# Edits to a nanobody against an HPt domain-containing protein

The target was an HPt domain-containing protein from the Terrabacteria group.

Target sequence: MNLKECYKKLGGDYDEVLTRLYSEDMIRRFLIKFLNDGTYKLLLEKLEAQDYQEAFRAAHTLKGICDNLGLSNLRKSSSMLTEALRPGDPSEDLVVLRNQVCIDYEQAVAAIQALG

Starting nanobody, numbered sequentially along the chain: DVQLVESGGGLVQPGGSLRLSCAASGFIFSIDDMGWFRQAPGKEREFIGAIDVSTDSTYYAISERGRFTISRDNSKNTLYLQMNSLRPEDTAVYYCAAIILTSDRDSGGSLTIYWGQGTLVTVSS

Structure prediction before any mutation:
């Protein structure tokens, strides 16, 4: 699977990411770094512990990483979870939002791992 | 203050060699990758290659044909670009870059590329 096909699965704009990161080699390098990033695991841990302040920070970080790398499906679900965790706002069902982040994360990892 | 200072540019004859240096200082964040880019007149900035600071693994643009070699001296925090068999189309401003992906939970995730000032390489007889 090439990068263009990968970005279709990620829901992102390949051309926009190429402009930001200058080359396919750089994009591939940073997608692999994303696989080793601990933010997703930290988010799940903080949600399980009901530490919503730290869960908010982790979700916000994940959203930012996804925005920079063009992981647009995961960026969207991470953004919705971030807003539900924001202090002072009415929250939606955190379980539903968390589950959507997990689905999008697993799909992102699978797409990145399938790169040739 | 983060600084990247390139040196070693100049005029060189076709077929010649040149070694560029990039001194890095003032970093308050861990650098993920350091790399070399170039920009020829009227063209977009082009990736040459980079090194992963944590593993010292190098990688190059697919179009790179092995004339350029990247190395780093960790004790001096210096990045090098060895250029051999230079051609007129290699004429460009060469930029050192530091790539930082922060995972700061307070400020959110960000990816930043820090650029040096550039050093001009002219390949002409």
């Amino acid at each position: 699977m090439n990068l263009k096909e990968c970005y279709k699965k990620l829901g992102g704009d390949y051309d926009e990411v190429l402009t930001r990161l200058y080359s396919e080699d750089m994009i591939r390098r940073f997608l692999i770094k994303f696989l080793n990033d601990g933010t997703y695991k930290l988010l799940l841990e903080k949600l399980e512990a009901q530490d919503y302040q730290e869960a908010f920070r982790a979700a916000h970080t994940l959203k930012g990483i996804c925005d920079n790398l063009g992981l647009s499906n995961l960026r969207k679900s991470s953004s919705m979870l971030t807003e539900a965790l924001r202090p002072g706002d009415p929250s939606e069902d955190l379980v539903v939002l968390r589950n959507q982040v997990c689905i999008d994360y697993e799909q992102a990892v699978a797409a990145i791992q399938a790169l040739g | 203050d983060v600084q990247l200072v390139e040196s070693g540019g100049g005029l060189v004859q076709p077929g010649g060699s040149l070694r560029l240096s990039c001194a890095a200082s003032g970093f308050i964040f861990s650098i993920d990758d350091m790399g070399w880019f170039r920009q020829a007149p009227g063209k977009e900035r082009e990736f040459i290659g980079a090194i992963d600071v944590s593993t010292d693994s190098t990688y190059y643009a697919i179009s790179e044909r092995g004339r350029f070699t990247i190395s780093r001296d960790n004790s001096k925090n210096t990045l090098y670009l060895q250029m051999n068999s230079l051609r007129p189309e290699d004429t460009a401003v060469y930029y050192c870059a530091a790539i930082i992906l922060t995972s700061d939970r307070d400020s959110g995730g960000s990816l930043t590329i820090y650029w040096g000032q550039g050093t001009l390489v002219t390949v002409s007889s």

All structures and effects on binding described here were computational judgments drawn from structure prediction, and none was measured.

## 1. S107T

The S107T design ranked about level with the starting nanobody, which remained the parent sequence. In the binder's CDR3 loop, S107 had only grazed target H60, and threonine made no lasting contact, so there was probably little to gain or lose.

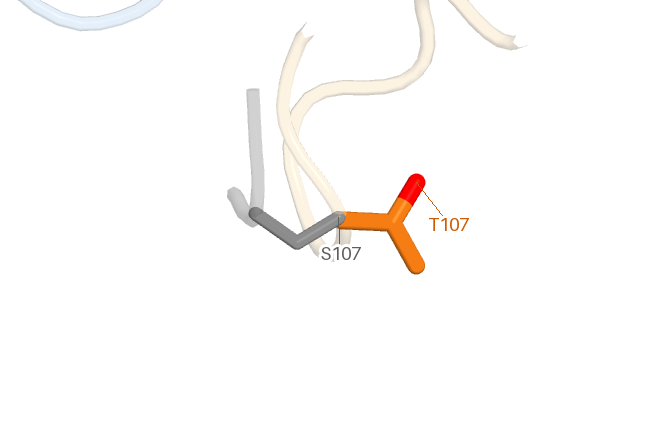
S107T, with the old side chain in gray and the new in orange; target residues, blue in these close-ups, are too distant to appear here. The close-ups each come from a single predicted structure, whose polar contacts are dashed; a bond that most other predictions lack is treated as absent in the text.

## 2. D33Y+G108P

D33Y+G108P ranked far lower than the parent sequence. In CDR1, D33 had formed salt bridges with target R29 and K33 and rested against F30, while G108 in CDR3 had brushed target H60 and T61. The edited binder could not be placed reliably on the target. Either the lost negative charge or proline's restriction of the loop could have been responsible.

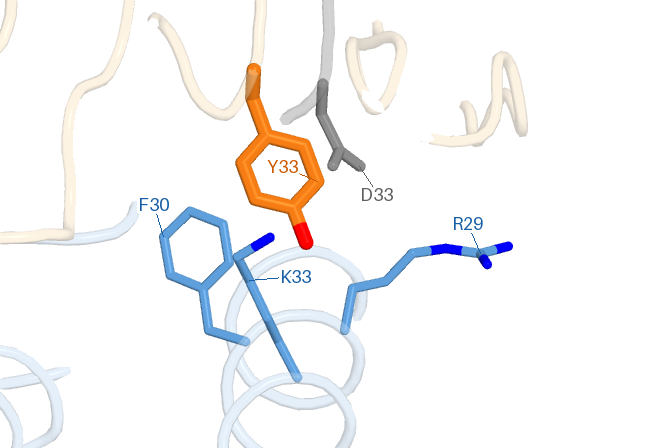
D33Y beside target R29, F30 and K33.

## 3. L101F+L111I

L101F+L111I ranked higher and became the parent sequence. In CDR3, L101 had packed against target F30, whereas phenylalanine also reached K33 and I65. I111 kept leucine's contacts with target L21, F30 and N68, adding L69 and a backbone hydrogen bond to N68. Fuller coverage of this largely nonpolar helical surface plausibly helped, although neither edit was tested alone.

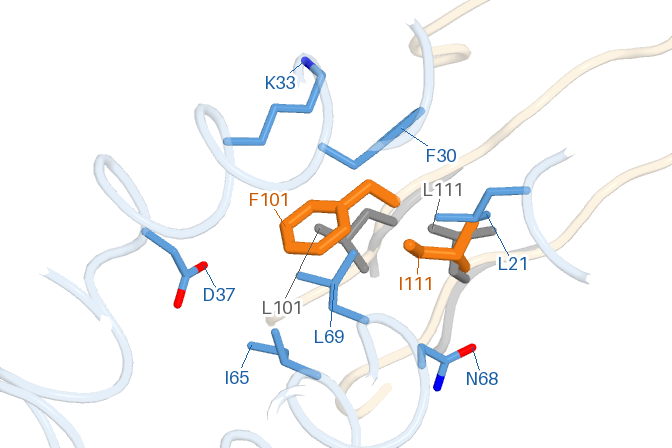
L101F+L111I among target L21, F30, K33, D37, I65, N68 and L69.

## 4. G109K

With G109K, the design ranked far lower. This CDR3 glycine had lain lightly against target T61, G64, I65 and N68, and lysine retained only a faint contact with N68. The loop may have passed too close to the helix to accommodate a long side chain, or needed glycine's backbone freedom.

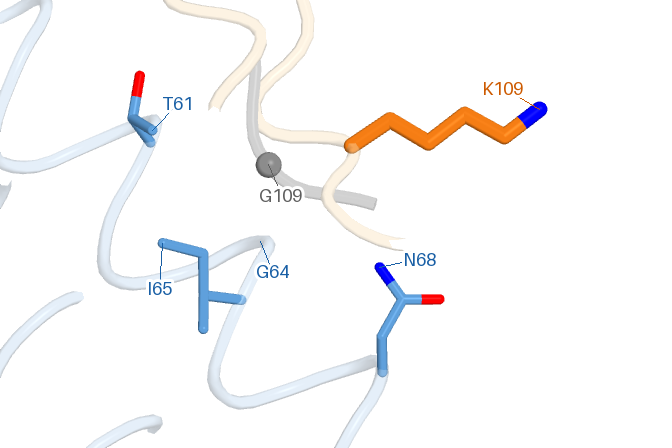
G109K facing target T61, G64, I65 and N68.

## 5. D52W

The CDR2 edit D52W ranked lower than the parent sequence. Aspartate had both packed against target R29 and formed a salt bridge with it. Tryptophan preserved only the packing, suggesting that a large ring could not make up for the lost charge pairing.

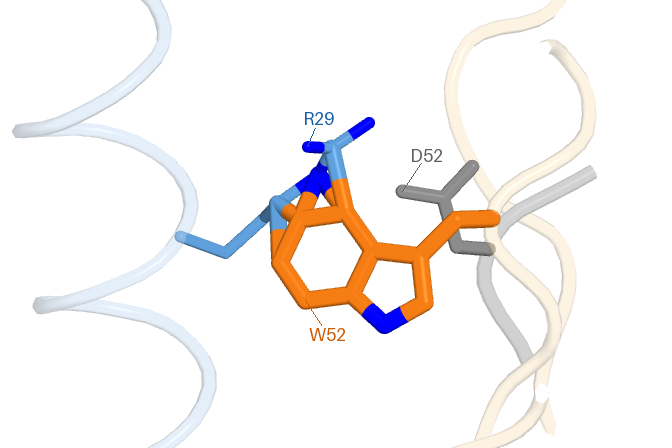
D52W next to target R29.

## 6. R105L

R105L ranked higher and was carried forward into the parent sequence. In CDR3, R105 had formed a salt bridge with target E54 but also sat near the positive charge of R57. Leucine instead nestled against target L42, R57 and A58, and binder D104 gained a backbone hydrogen bond to target T61. Relief of repulsion and new nonpolar packing apparently outweighed the lost salt bridge.

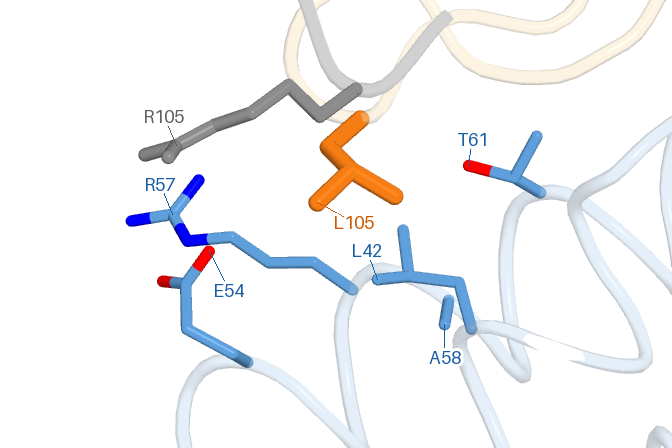
R105L with target L42, E54, R57, A58 and T61.

## 7. S110W+I111T

The CDR3 pair S110W+I111T ranked far lower. Tryptophan packed against target N68, which serine had only skimmed. T111, however, kept only target F30, losing L69 and both the packing and the hydrogen bond with N68. Binder L105 traded target A58 for T61, and binder D104 lost its bond to T61. A smaller, more polar residue at 111 probably suited the site poorly, but the tryptophan may also have contributed.

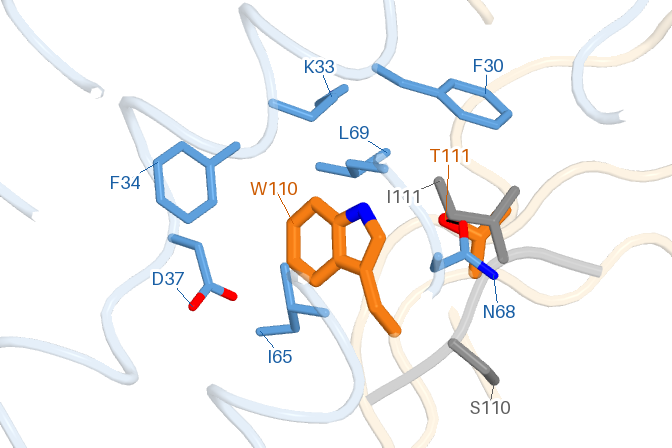
S110W+I111T near target F30, I65, N68, L69 and their neighbors.

## 8. V53W

V53W left the ranking essentially unchanged and was not kept. Neither valine nor tryptophan at this CDR2 position made steady contact with the target, so the added bulk probably lay outside the interface.

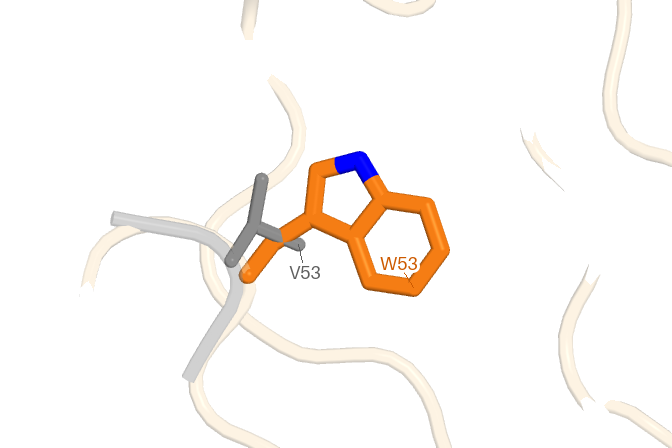
V53W, with no target residue near enough to be drawn.

## 9. L105S

L105S ranked far below the parent sequence. Serine still met target R57 but no longer reached L42 or A58. The backbone hydrogen bond from binder D104 to target T61 disappeared, while one formed from binder G109 to target N68. Because serine, like leucine, is uncharged, leucine's advantage over arginine probably depended on nonpolar packing and not just on removing a charge.

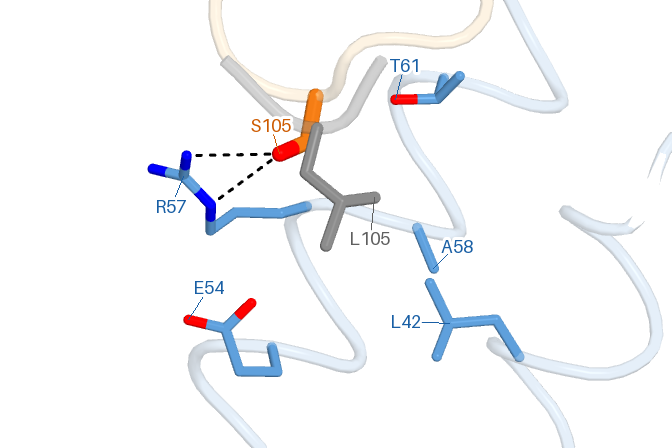
L105S with target L42, E54, R57, A58 and T61.

## 10. I111F

The design carrying I111F ranked lower. Phenylalanine retained target F30 and N68, including the backbone hydrogen bond, but touched L21 in place of L69. Binder D104 also lost its bond to target T61. Shape therefore seemed to matter alongside hydrophobicity, with branched isoleucine fitting better than a flat ring.

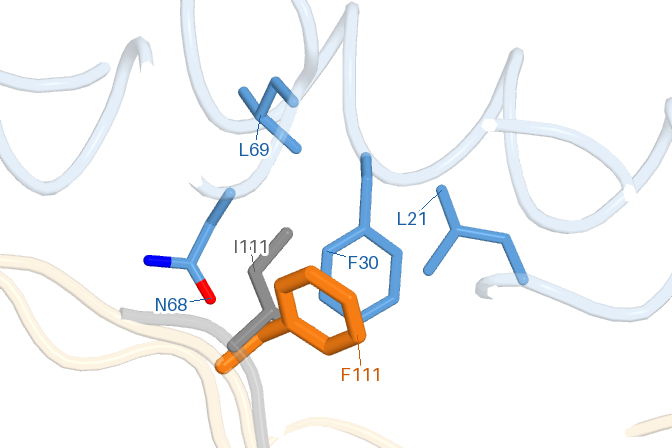
I111F among target L21, F30, N68 and L69.

## 11. D33R+F101Y

Together, D33R+F101Y ranked lower than the parent sequence. R33 packed against target M26 and R29, but gave up aspartate's salt bridges to R29 and K33 and placed a positive charge beside R29. Binder D52 also stopped packing against that arginine. Y101 kept phenylalanine's contacts with target F30, K33, D37 and I65 and added a hydrogen bond to D37. The charge reversal was the likelier cause, though it was not isolated.

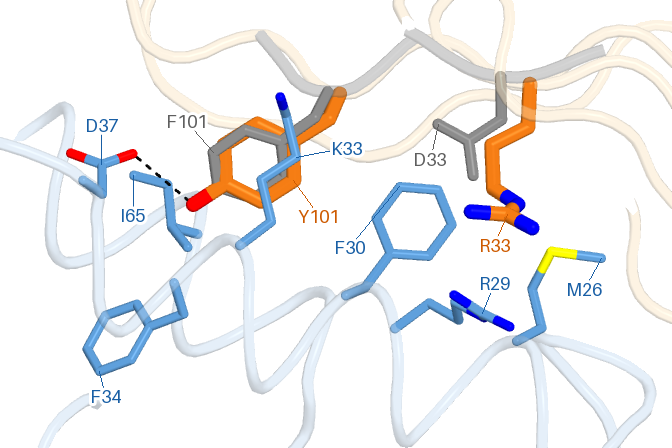
D33R+F101Y beside target M26, R29, F30, K33, F34, D37 and I65.

## 12. F101M

F101M ranked on a par with the parent sequence, which kept F101. Methionine held target F30 and K33 but not D37 or I65, and binder D104 lost its bond to target T61. New packing by binder D32, D33 and L105, against target F30, R29 and T61 respectively, may have compensated. An aromatic ring thus appeared dispensable here.

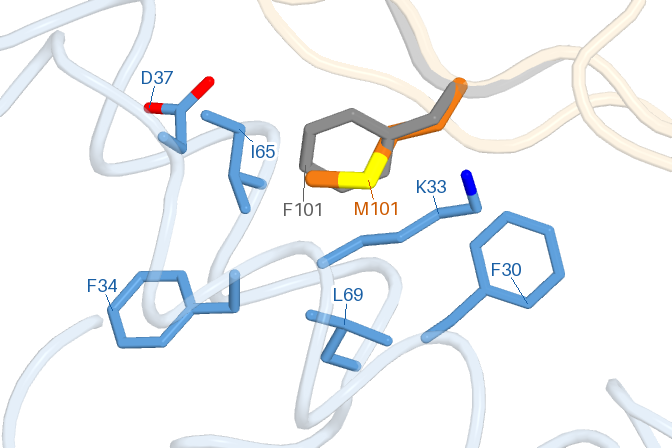
F101M with target F30, K33, F34, D37, I65 and L69.

## 13. F101L+T102F

The F101L+T102F design ranked far lower. L101 packed only against target K33, and F102 lost threonine's slight contact with target I65. Hydrogen bonds from binder S103 to target D37 and from binder D104 to target T61 vanished, while binder G109 gained one to target N68. CDR3 seemed to have shifted, but the effects of the two edits could not be separated.

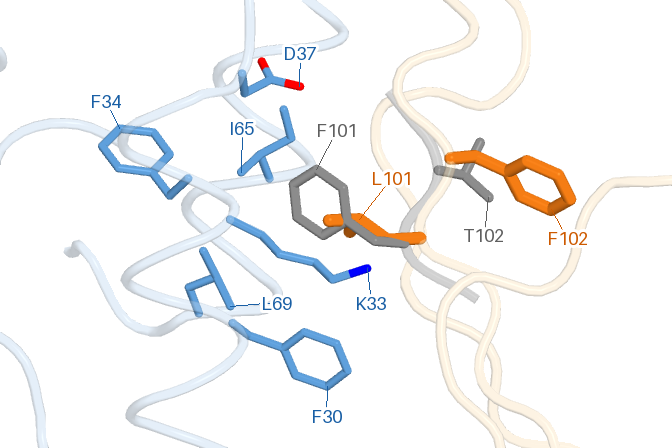
F101L+T102F near target F30, K33, F34, D37, I65 and L69.

## 14. D104Q

On its own, D104Q ranked far lower. The backbone hydrogen bond to target T61 gave way to a glancing contact, although binder D52 gained a salt bridge with target K33. F101M had lost the same hydrogen bond without penalty, so the contacts did not fully explain the drop. Aspartate may have helped to shape the loop.

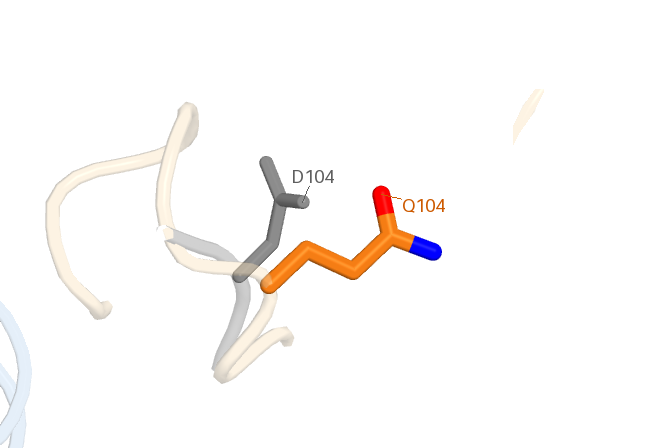
D104Q, with no target residue close enough to be shown.

## 15. G109K

G109K, now made in the parent sequence containing L105, again ranked far lower. Of glycine's light contacts with the target helix, only N68 remained. Binder D32 lost its salt bridge to target K33, binder F101 left target F30, and binder D104 lost its bond to target T61. New contacts from binder L105 and S110 evidently did not offset this wider disturbance.

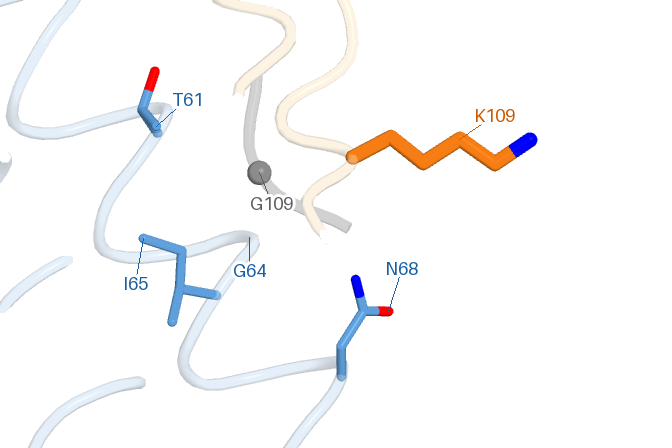
G109K beside target T61, G64, I65 and N68.

## 16. I111S+I113W

Combining I111S+I113W gave a design that ranked far lower. S111 retained the backbone hydrogen bond to target N68 but lost the packing against F30, N68 and L69. W113, also in CDR3, kept target Y22 and added M26 and a hydrogen bond to the R20 backbone. Binder Y59 lost its packing on target R29, and binder D104 its bond to target T61. As in design 7, a polar residue at 111 was suspect but not isolated.

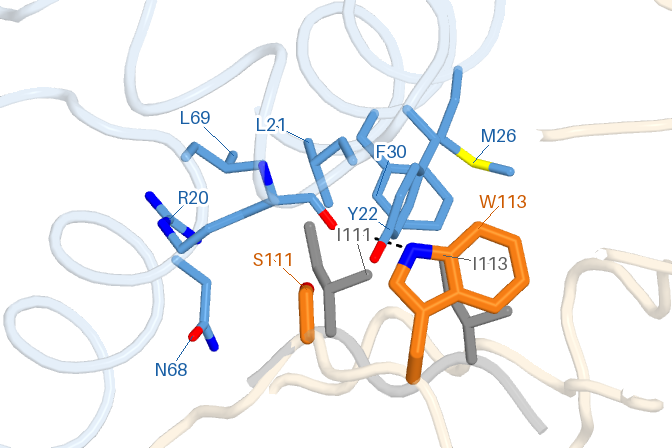
I111S+I113W among target R20, L21, Y22, M26, F30, N68 and L69.

## 17. D104T+G108H

D104T+G108H ranked far below the parent sequence. T104 only grazed target T61, losing the backbone hydrogen bond, while H108 leaned on target H60 where glycine had brushed T61. The backbone hydrogen bond to target N68 passed from binder I111 to G109. This was consistent with a preference for aspartate at 104, although replacing the glycine could also have distorted the loop.

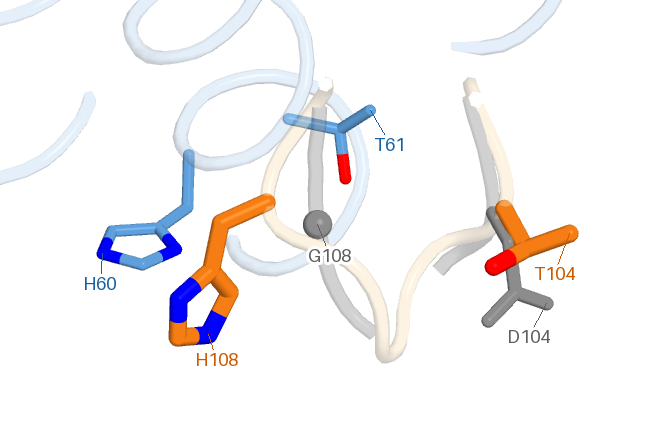
D104T+G108H next to target H60 and T61.

## Final design and target preferences

The best design carried L101F+L111I from design 3 and R105L from design 6. It ranked far higher than the starting nanobody, and its interface was predicted with moderate confidence.

Final sequence: DVQLVESGGGLVQPGGSLRLSCAASGFIFSIDDMGWFRQAPGKEREFIGAIDVSTDSTYYAISERGRFTISRDNSKNTLYLQMNSLRPEDTAVYYCAAIIFTSDLDSGGSITIYWGQGTLVTVSS

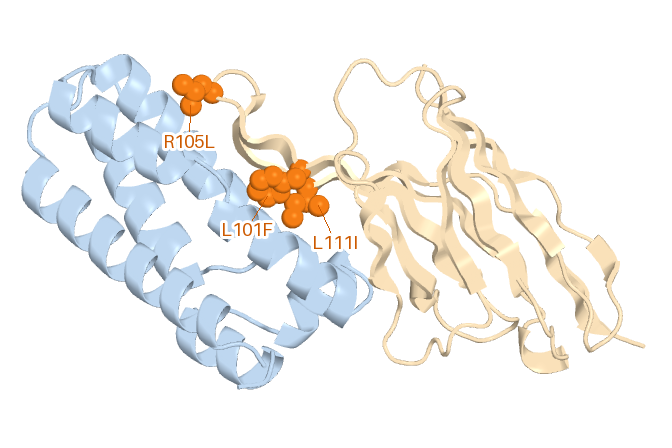
The final complex, with the target in pale blue, the binder in pale orange and the side chains changed from the start as orange spheres.

The predictions favored well-fitted nonpolar CDR3 side chains against the target's helices: phenylalanine or methionine at 101 over target F30 and K33, leucine at 105 against target L42, R57 and A58, and isoleucine at 111 against target F30, N68 and L69. They also favored acidic residues opposite target R29 and K33, supplied by binder D32, D33 and D52, of which only D52 was edited alone. Binder F37, I113 and W115 surrounded target Y22, and binder F47, Y59 and I99 covered the adjoining surface, but their individual contributions were untested.

Within the binder, the predictions favored keeping D104 and G109, and avoiding serine or arginine at 105, phenylalanine at 111 and tryptophan at 52. Paired edits argued, less directly, against small polar residues at 111 and against replacing D33.